Student: The target is the CID domain of human pre-mRNA cleavage complex 2 protein Pcf11: AREDACRDYQSSLEDLTFNSKPHINMLTILAEENLPFAKEIVSLIEAQTAKAPSSEKLPVMYLMDSIVKNVGREYLTAFTKNLVATFICVFEKVDENTRKSLFKLRSTWDEIFPLKKLYALDVRVNSLD

The starting design is a 66-residue minibinder: MTPRERKMQALRNNLFNINAYAAESRRILAEGSPSGVNAAKTARYLSQLMAMKRRSHRMLEALDAQ

Structure prediction before any mutation:
């Protein structure tokens, strides 16, 4: 059951190659359905940000955003753990227009993620930009 | 609203989006592209939308049976 749910989630996640609102919403609904497996789901999403081609990384970041804002709970804790590393990995590898989208996304997180994490993220981003 | 009701509402809201994007995709395919460059991508997207639609209906049926 767990292995099937994670395999199914991963398969659908790999098909998220552009900013498809219905697809992001579906993956968010499925994330809530699989809340007991939040750590595994977060690991799949983080791995996808790393392995996806540069042009396909932003939709995965929008998925993370959707899950933390609409589900929260254990997902917020799990995504917070590697937030800086995940964001920086994406930020380093994408073009300027995508970086603008990432700045806009970051600007919505002040009341979502812990401020200490956001400060660390901002310092790292500033050193690279 | 209960967690069950919230999930059902989220599925219904997303079905509205799925149906809207599917209708647009069908319109694009029916009208044809001058070069056909995006036809394969549009058909693949429509296929994904239909799969999401089928899954959404199965989930709603399961929730409704609770």
């Amino acid at each position: 059951a767990r292995e099937d749910a994670c395999r199914d989630y991963q398969s659908s996640l790999e098909d998220l190659t552009f900013n498809s609102k219905p697809h992001i919403n579906m993956l968010t609904i499925l994330a809530e359905e699989n809340l007991p497996f939040a750590k595994e789901i977060v690991s799949l999403i983080e791995a996808q940000t790393a392995k996806a081609p540069s042009s396909e990384k932003l939709p995965v970041m929008y998925l993370m955003d959707s899950i933390v804002k609409n589900v929260g709970r254990e997902y917020l804790t799990a995504f917070t753990k590697n937030l800086v590393a995940t964001f920086i990995c994406v930020f380093e590898k994408v073009d300027e227009n995508t970086r603008k989208s990432l700045f806009k996304l970051r600007s919505t997180w002040d009341e979502i993620f812990p401020l200490k994490k956001l400060y660390a993220l901002d310092v790292r981003v500033n050193s690279l930009d | 609203m209960t967690p069950r009701e919230r999930k059902m509402q989220a599925l219904r809201n997303n079905l509205f989006n799925i149906n809207a994007y599917a209708a647009e995709s069908r319109r694009i395919l029916a009208e044809g592209s001058p070069s056909g460059v995006n036809a394969a991508k549009t058909a693949r997207y429509l296929s994904q939308l239909m799969a999401m639609k089928r899954r959404s209906h199965r989930m709603l049926e399961a929730l409704d049976a609770q």

Where do they meet?

Tutor: Two binder helices lie across a mostly helical site. On the first, Arg6 forms a salt bridge with target Glu32, Ala10 and Leu11 meet target Ile29, and Asn14 hydrogen-bonds to the target's Asn25 and Pro22 backbone. The second stretches from target Phe18 and Ser20 to Met26 and Leu30. All structures and binding outcomes here are predicted, not measured.

Student: What comes of lysine 7 to methionine, asparagine 17 to tyrosine and methionine 52 to phenylalanine?

Tutor: Predicted binding is improved, making this candidate the running best. On the first helix, two marginal contacts become fuller: Met7 lies along target Glu32 and Glu33, and Tyr17 against target Lys21. On the second, Phe52 keeps target His23 and Met26 but leaves Pro22, and Arg55 loses a salt bridge to target Asp8. Added packing may explain the gain, though no single mutation can be credited.

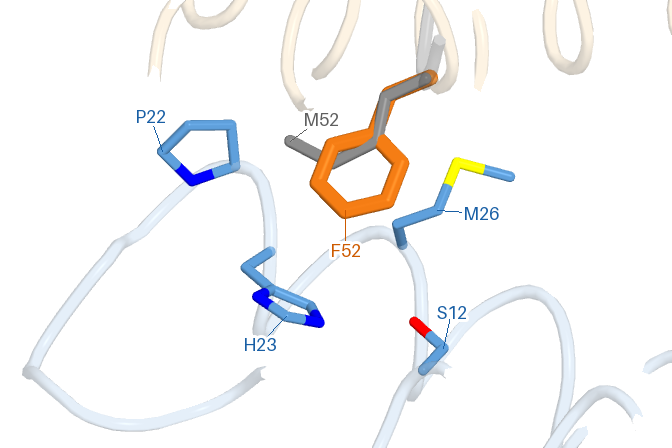
Methionine 52 to phenylalanine, old side chain gray and new orange, with target Ser12, Pro22, His23 and Met26 in blue. Here and below, any dashes link polar atoms that lie close in one sampled model; the text follows the consensus of the predictions, so the two can differ.

Student: And leucine 11 to valine, asparagine 14 to isoleucine and phenylalanine 52 to glutamine?

Tutor: Predicted binding is greatly reduced, so the running best stands. The candidate cannot be placed reliably on the target. Isoleucine's side chain cannot make Asn14's hydrogen bonds, a plausible cause, though Val11 and Gln52 also offer less nonpolar surface.

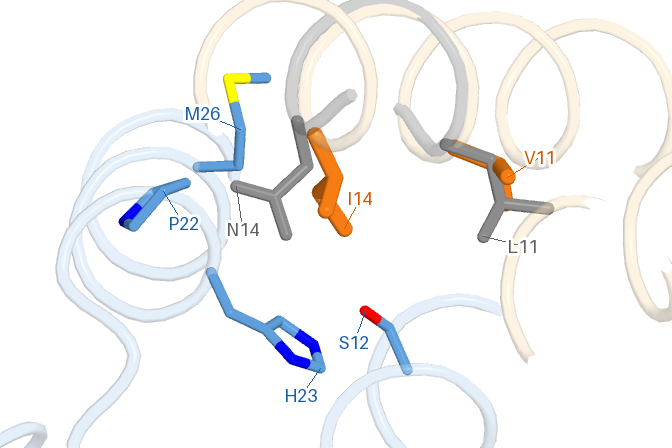
Asparagine 14 to isoleucine and leucine 11 to valine, old binder overlaid on the new pose, with target Ser12, Pro22, His23 and Met26.

Student: What about serine 33 to lysine, arginine 44 to lysine and glutamine 48 to isoleucine?

Tutor: The predicted effect is positive, and all three carry forward. On the second helix, Lys44 forms a salt bridge with target Asp15, where arginine had no steady partner. Ile48 rests against that same aspartate, giving up glutamine's hydrogen bond to target His23. Loop position 33 has no lasting contact either way, so engaging target Asp15 is the likely benefit.

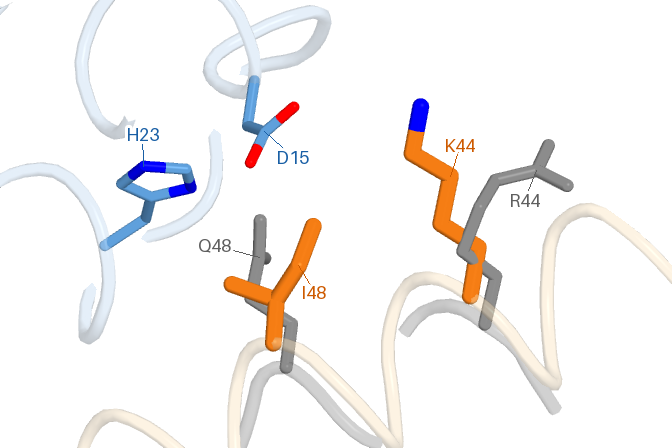
Glutamine 48 to isoleucine and arginine 44 to lysine, with target Asp15 and His23.

Student: Tyrosine 17 to aspartate, isoleucine 28 to leucine and isoleucine 48 to glutamine?

Tutor: That is computed to be unfavorable and is not kept. Asp17 gains a salt bridge with target Lys21 but loses the contact Tyr17 now has with target Pro22, and Gln48 only grazes the target. Binder Arg6 also nears the like-charged target Arg73. The new charge pair apparently cannot offset these costs.

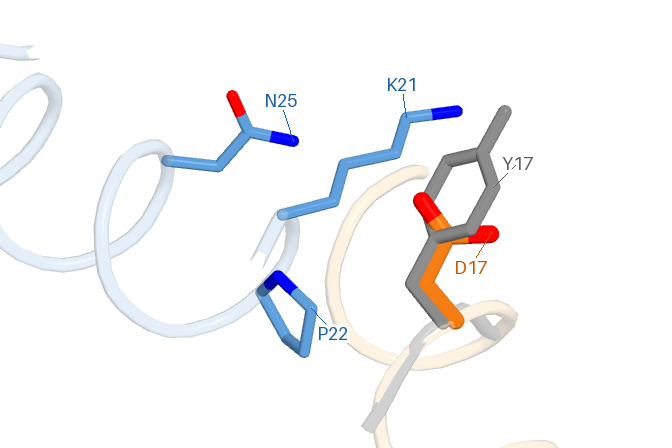
Tyrosine 17 to aspartate, with target Lys21, Pro22 and Asn25.

Student: How about phenylalanine 16 to valine, tyrosine 21 to aspartate and proline 34 to leucine?

Tutor: Predicted binding is slightly improved, and this becomes the running best. Asp21, on the first helix, touches target Pro22 just as tyrosine did, while positions 16 and 34 have no regular partner. The contacts do not explain this small gain.

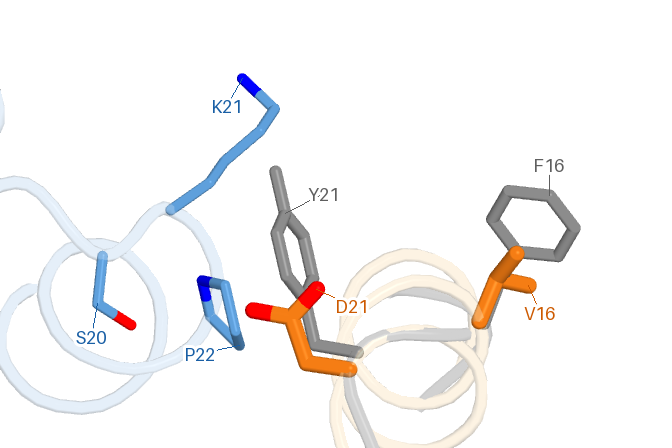
Tyrosine 21 to aspartate and phenylalanine 16 to valine, with target Ser20, Lys21 and Pro22.

Student: And alanine 10 to methionine, tyrosine 17 to glutamine and methionine 59 to asparagine?

Tutor: The predicted effect is negative, and none is retained. Met10 still meets target Ile29, but Gln17 loses target Lys21. On the second helix, Asn59 only brushes target Leu30, where methionine sat snugly. A short polar side chain probably suits that hydrophobic patch poorly.

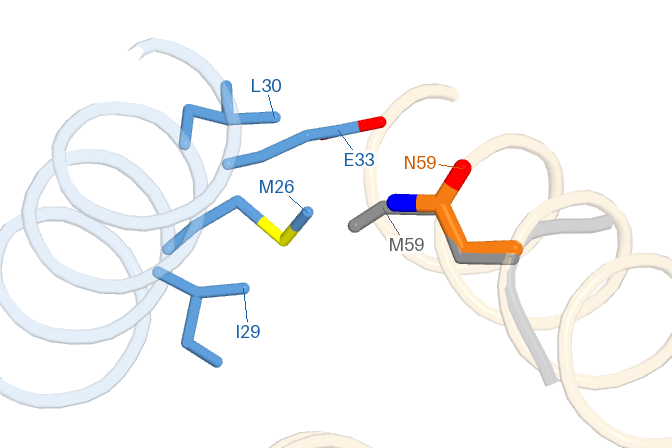
Methionine 59 to asparagine, with target Met26, Ile29, Leu30 and Glu33.

Student: What of methionine 7 to isoleucine, alanine 10 to tyrosine and tyrosine 17 to glutamine?

Tutor: Predicted binding is essentially unchanged, so the running best stays. Tyr10 adds a hydrogen bond to target Asn25 and reaches target Thr28, while Ile7 loses target Glu33 and Gln17 loses target Lys21. Gains and losses may cancel.

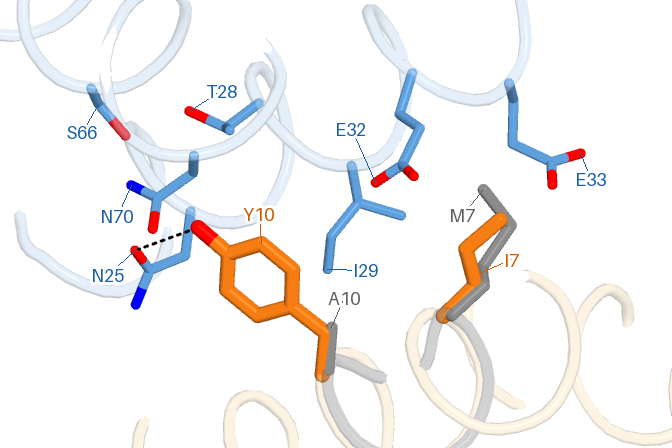
Alanine 10 to tyrosine and methionine 7 to isoleucine, with target Asn25, Thr28, Ile29, Glu32 and Glu33.

Student: Isoleucine 18 to tyrosine, arginine 55 to histidine and serine 56 to tryptophan?

Tutor: This candidate is computed to be strongly unfavorable and is dropped. No dependable bound arrangement emerges. In the running best, Arg55 lies against target Met26 and pairs with target Glu33, which the shorter, mostly neutral histidine would struggle to do. Large rings at 18 and 56, where contact was light, may also crowd the interface.

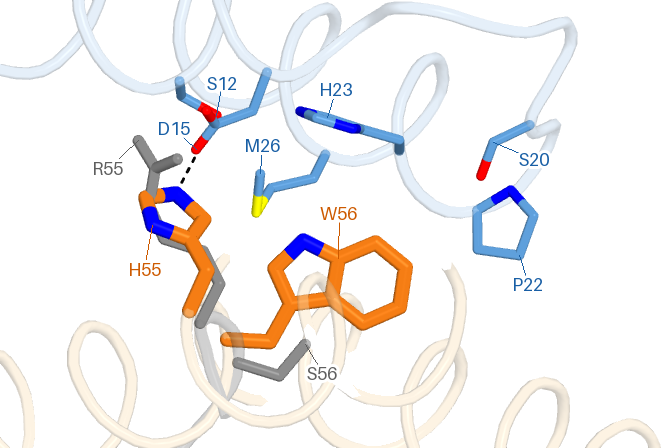
Arginine 55 to histidine and serine 56 to tryptophan, old binder overlaid on the new pose, with target residues including Pro22, His23 and Met26.

Student: What about leucine 11 to lysine, asparagine 14 to leucine and arginine 55 to valine?

Tutor: Predicted binding is sharply reduced, and nothing carries forward. The binder's placement is again uncertain. Leu14 cannot supply asparagine's hydrogen bonds, Val55 cannot form a salt bridge, and Lys11 puts a charge where leucine met target Ile29. Any of these could contribute.

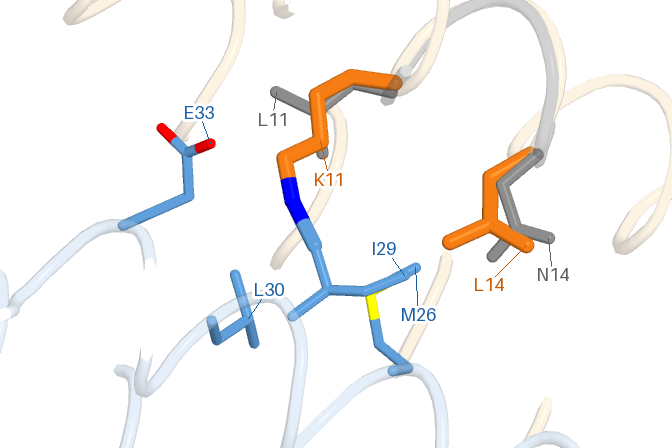
Asparagine 14 to leucine and leucine 11 to lysine, old binder overlaid on the new pose, with target Met26, Ile29, Leu30 and Glu33.

Student: And glutamine 9 to arginine, glycine 36 to glutamate and alanine 51 to glycine?

Tutor: The predicted effect is about neutral, leaving the running best in place. None of these helical positions steadily engages the target before or after, which probably explains the tolerance, although binder Arg55 slips off target Met26.

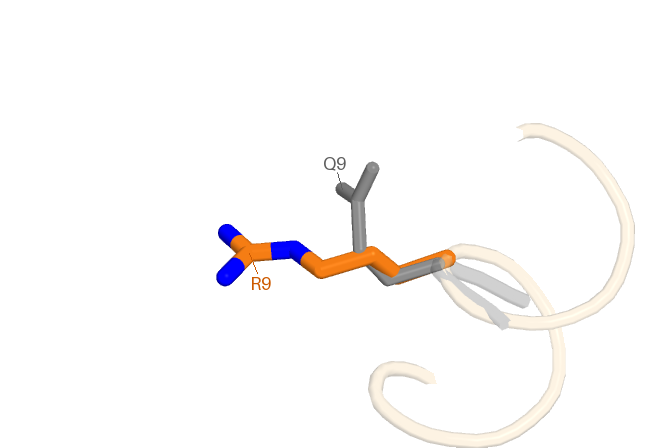
Glutamine 9 to arginine, with no target residue near enough to draw.

Student: How do tyrosine 17 to methionine, isoleucine 18 to phenylalanine and phenylalanine 52 to tyrosine fare?

Tutor: They are computed to be unfavorable and are set aside. Met17 keeps tyrosine's partners, Phe18 presses against target Pro22 and Met26, and Tyr52 adds hydrogen bonds to target Ser12 and His23. Yet binder Asp21 and Leu49 lose target Pro22, and Met7 loses target Glu33. Extra bulk may make local contacts at the expense of the wider fit.

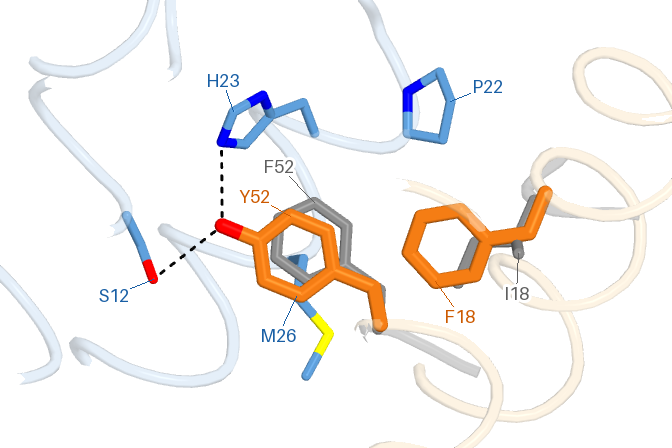
Phenylalanine 52 to tyrosine and isoleucine 18 to phenylalanine, with target Ser12, Pro22, His23 and Met26.

Student: Alanine 10 to isoleucine, tyrosine 17 to glutamine and isoleucine 18 to tyrosine?

Tutor: The predicted effect is strongly negative, so the running best holds. Tyr18 settles against target Pro22 and Met26, and Ile10 keeps target Ile29, but binder Met7 and Leu11 lose their packing. Gln17 also appears in a neutral candidate, so bulk at 18 or branching at 10 seems likelier to disturb the first helix's fit.

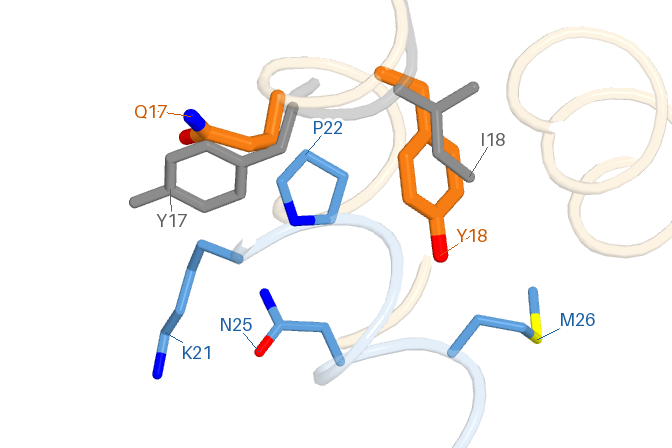
Tyrosine 17 to glutamine and isoleucine 18 to tyrosine, with target Lys21, Pro22, Asn25 and Met26.

Student: What of methionine 7 to alanine, asparagine 14 to glutamine and tyrosine 45 to isoleucine?

Tutor: Predicted binding is greatly reduced, and the candidate is discarded. The binder sits differently: Ala7 has no partner, Gln14 lacks asparagine's hydrogen bonds, and Ile45 meets target Pro22 and His23, whereas tyrosine held the target's loop residues Phe18 and Ser20. Even a slightly longer amide may fit poorly at 14, though the other mutations could share the blame.

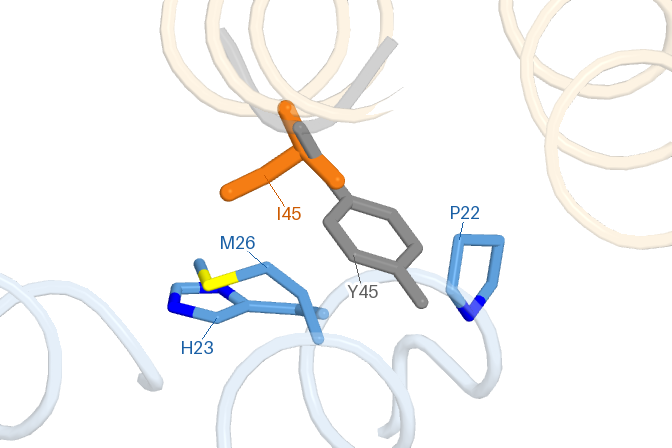
Tyrosine 45 to isoleucine, old binder overlaid on the new pose, with target Pro22, His23 and Met26.

Student: And tyrosine 17 to phenylalanine, isoleucine 28 to leucine and phenylalanine 52 to methionine?

Tutor: Predicted binding is about unchanged, and the running best remains. Phe17 covers target Lys21 and Pro22 as tyrosine does, suggesting the hydroxyl is dispensable. Met52 keeps target His23 and Met26 and picks up target Pro22 as binder Leu49 releases it.

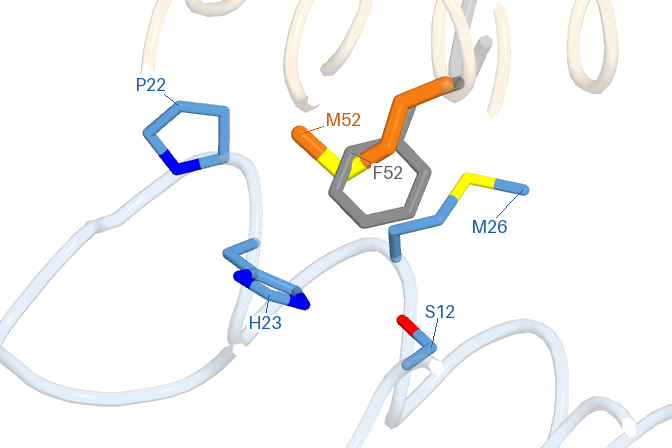
Phenylalanine 52 to methionine, with target Ser12, Pro22, His23 and Met26.

Student: How about methionine 7 to lysine, alanine 10 to tyrosine and arginine 55 to leucine?

Tutor: This is computed to be slightly unfavorable and is not adopted. Leu55 nestles against target Met26 and Leu30 but forfeits the salt bridge to target Glu33. Lys7 now pairs with that glutamate, and Tyr10 hydrogen-bonds to target Asn25, perhaps softening the loss.

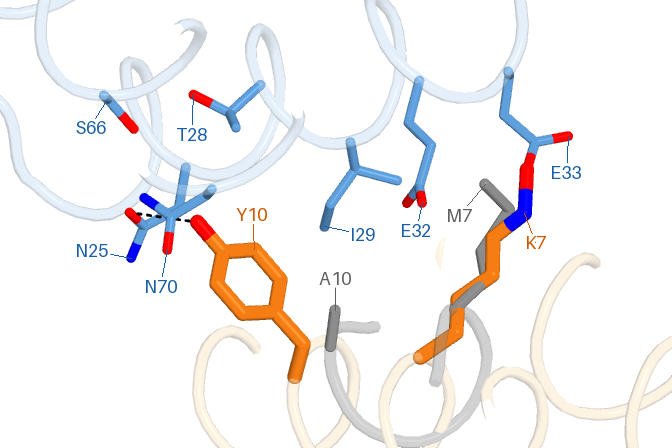
Alanine 10 to tyrosine and methionine 7 to lysine, with target Asn25, Ile29, Glu32 and Glu33.

Student: Methionine 7 to lysine, phenylalanine 52 to methionine and serine 56 to alanine?

Tutor: The predicted effect is roughly neutral, so the running best is kept. Lys7 trades methionine's packing for a salt bridge with target Glu33, and Met52 again spans target Pro22, His23 and Met26. Ala56, like serine, only skims target Met26. These look like even exchanges.

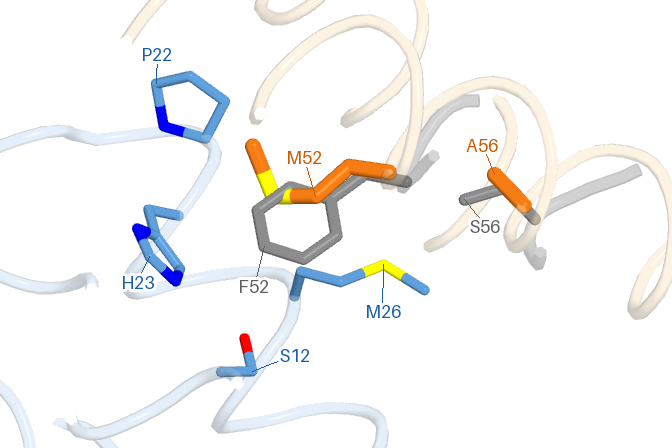
Phenylalanine 52 to methionine and serine 56 to alanine, with target Ser12, Pro22, His23 and Met26.

Student: What about methionine 7 to tyrosine, lysine 44 to leucine and serine 56 to methionine?

Tutor: Predicted binding is reduced, and these are left behind. Tyr7 hydrogen-bonds to target Glu33 and Met56 leans on target Met26, but Leu44 loses the salt bridge to target Asp15. That loss may matter, as may binder Ala10 and Met59 coming away from target Ile29 and Leu30.

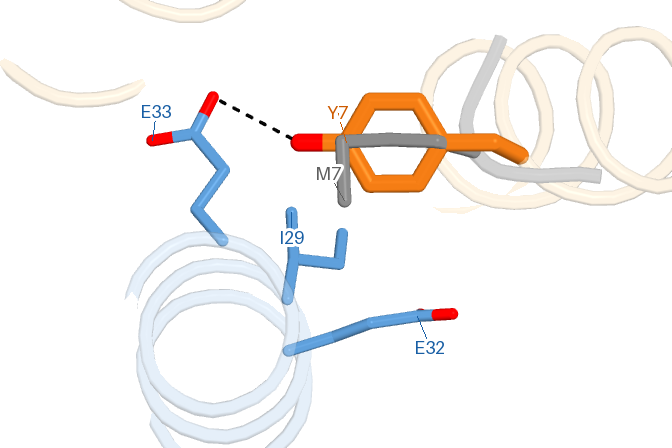
Methionine 7 to tyrosine, with target Ile29, Glu32 and Glu33.

Student: And alanine 10 to tryptophan, tyrosine 45 to serine and arginine 55 to histidine?

Tutor: The predicted effect is negative, and the running best stands. Trp10 reaches beyond target Ile29 to Thr28, Glu32 and Asn70. However, Ser45 loses target Ser20 and scarcely reaches Phe18, while His55 lacks the salt bridge to target Glu33. The large ring apparently cannot replace those interactions.

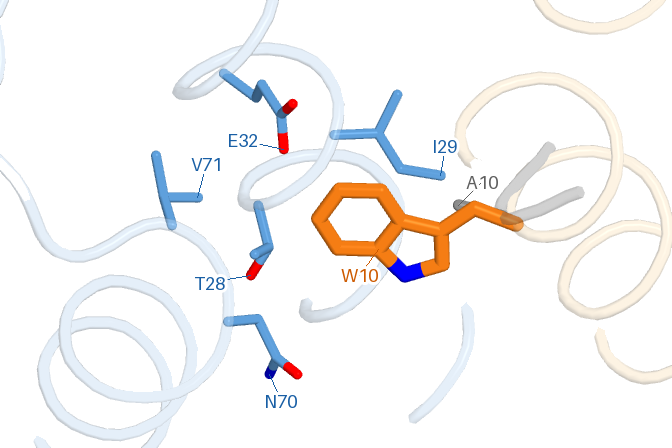
Alanine 10 to tryptophan, with target Thr28, Ile29, Glu32, Asn70 and Val71.

Student: Which design is best overall?

Tutor: The one carrying Met7, Val16, Tyr17, Asp21, Lys33, Leu34, Lys44, Ile48 and Phe52. Its predicted binding is greatly improved over the start, and its interface is modelled with confidence: MTPRERMMQALRNNLVYINADAAESRRILAEGKLSGVNAAKTAKYLSILMAFKRRSHRMLEALDAQ

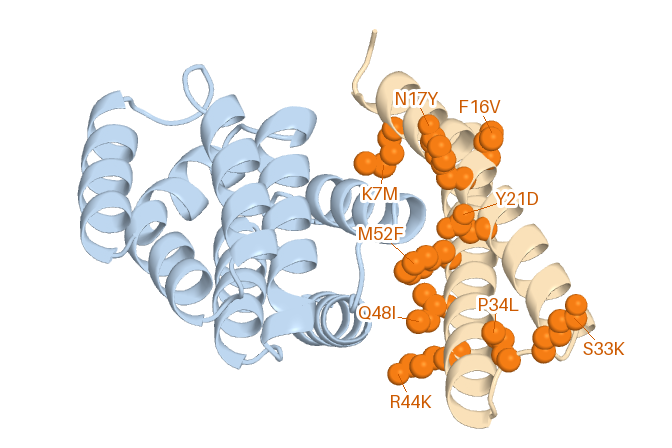
The final complex, target pale blue and binder pale orange, with side chains that differ from the start as orange spheres.

Student: So what does this target want from a binder?

Tutor: The mutations come in groups, so lessons about single positions are inferences. The predictions favor asparagine at 14, hydrogen-bonded to the target's Asn25 and Pro22 backbone; every candidate replacing it fares far worse. Around it they favor nonpolar packing: Leu11 on target Ile29, phenylalanine or methionine at 52 on target His23 and Met26, and Met59 on target Leu30. Tyrosine or phenylalanine suits position 17, over target Lys21 and Pro22, and Tyr45 suits the target's loop at Phe18 and Ser20.

For the target's acidic residues, they favor binder Lys44 and Ile48 at Asp15, Arg6 at Glu32 and Arg55 at Glu33, while binder position 7 accepts methionine, isoleucine or lysine. They argue against aromatic rings at 18, a short polar residue at 59, giving up Tyr45 or the positive charges at 44 and 55, and added bulk whose new contacts cost existing ones.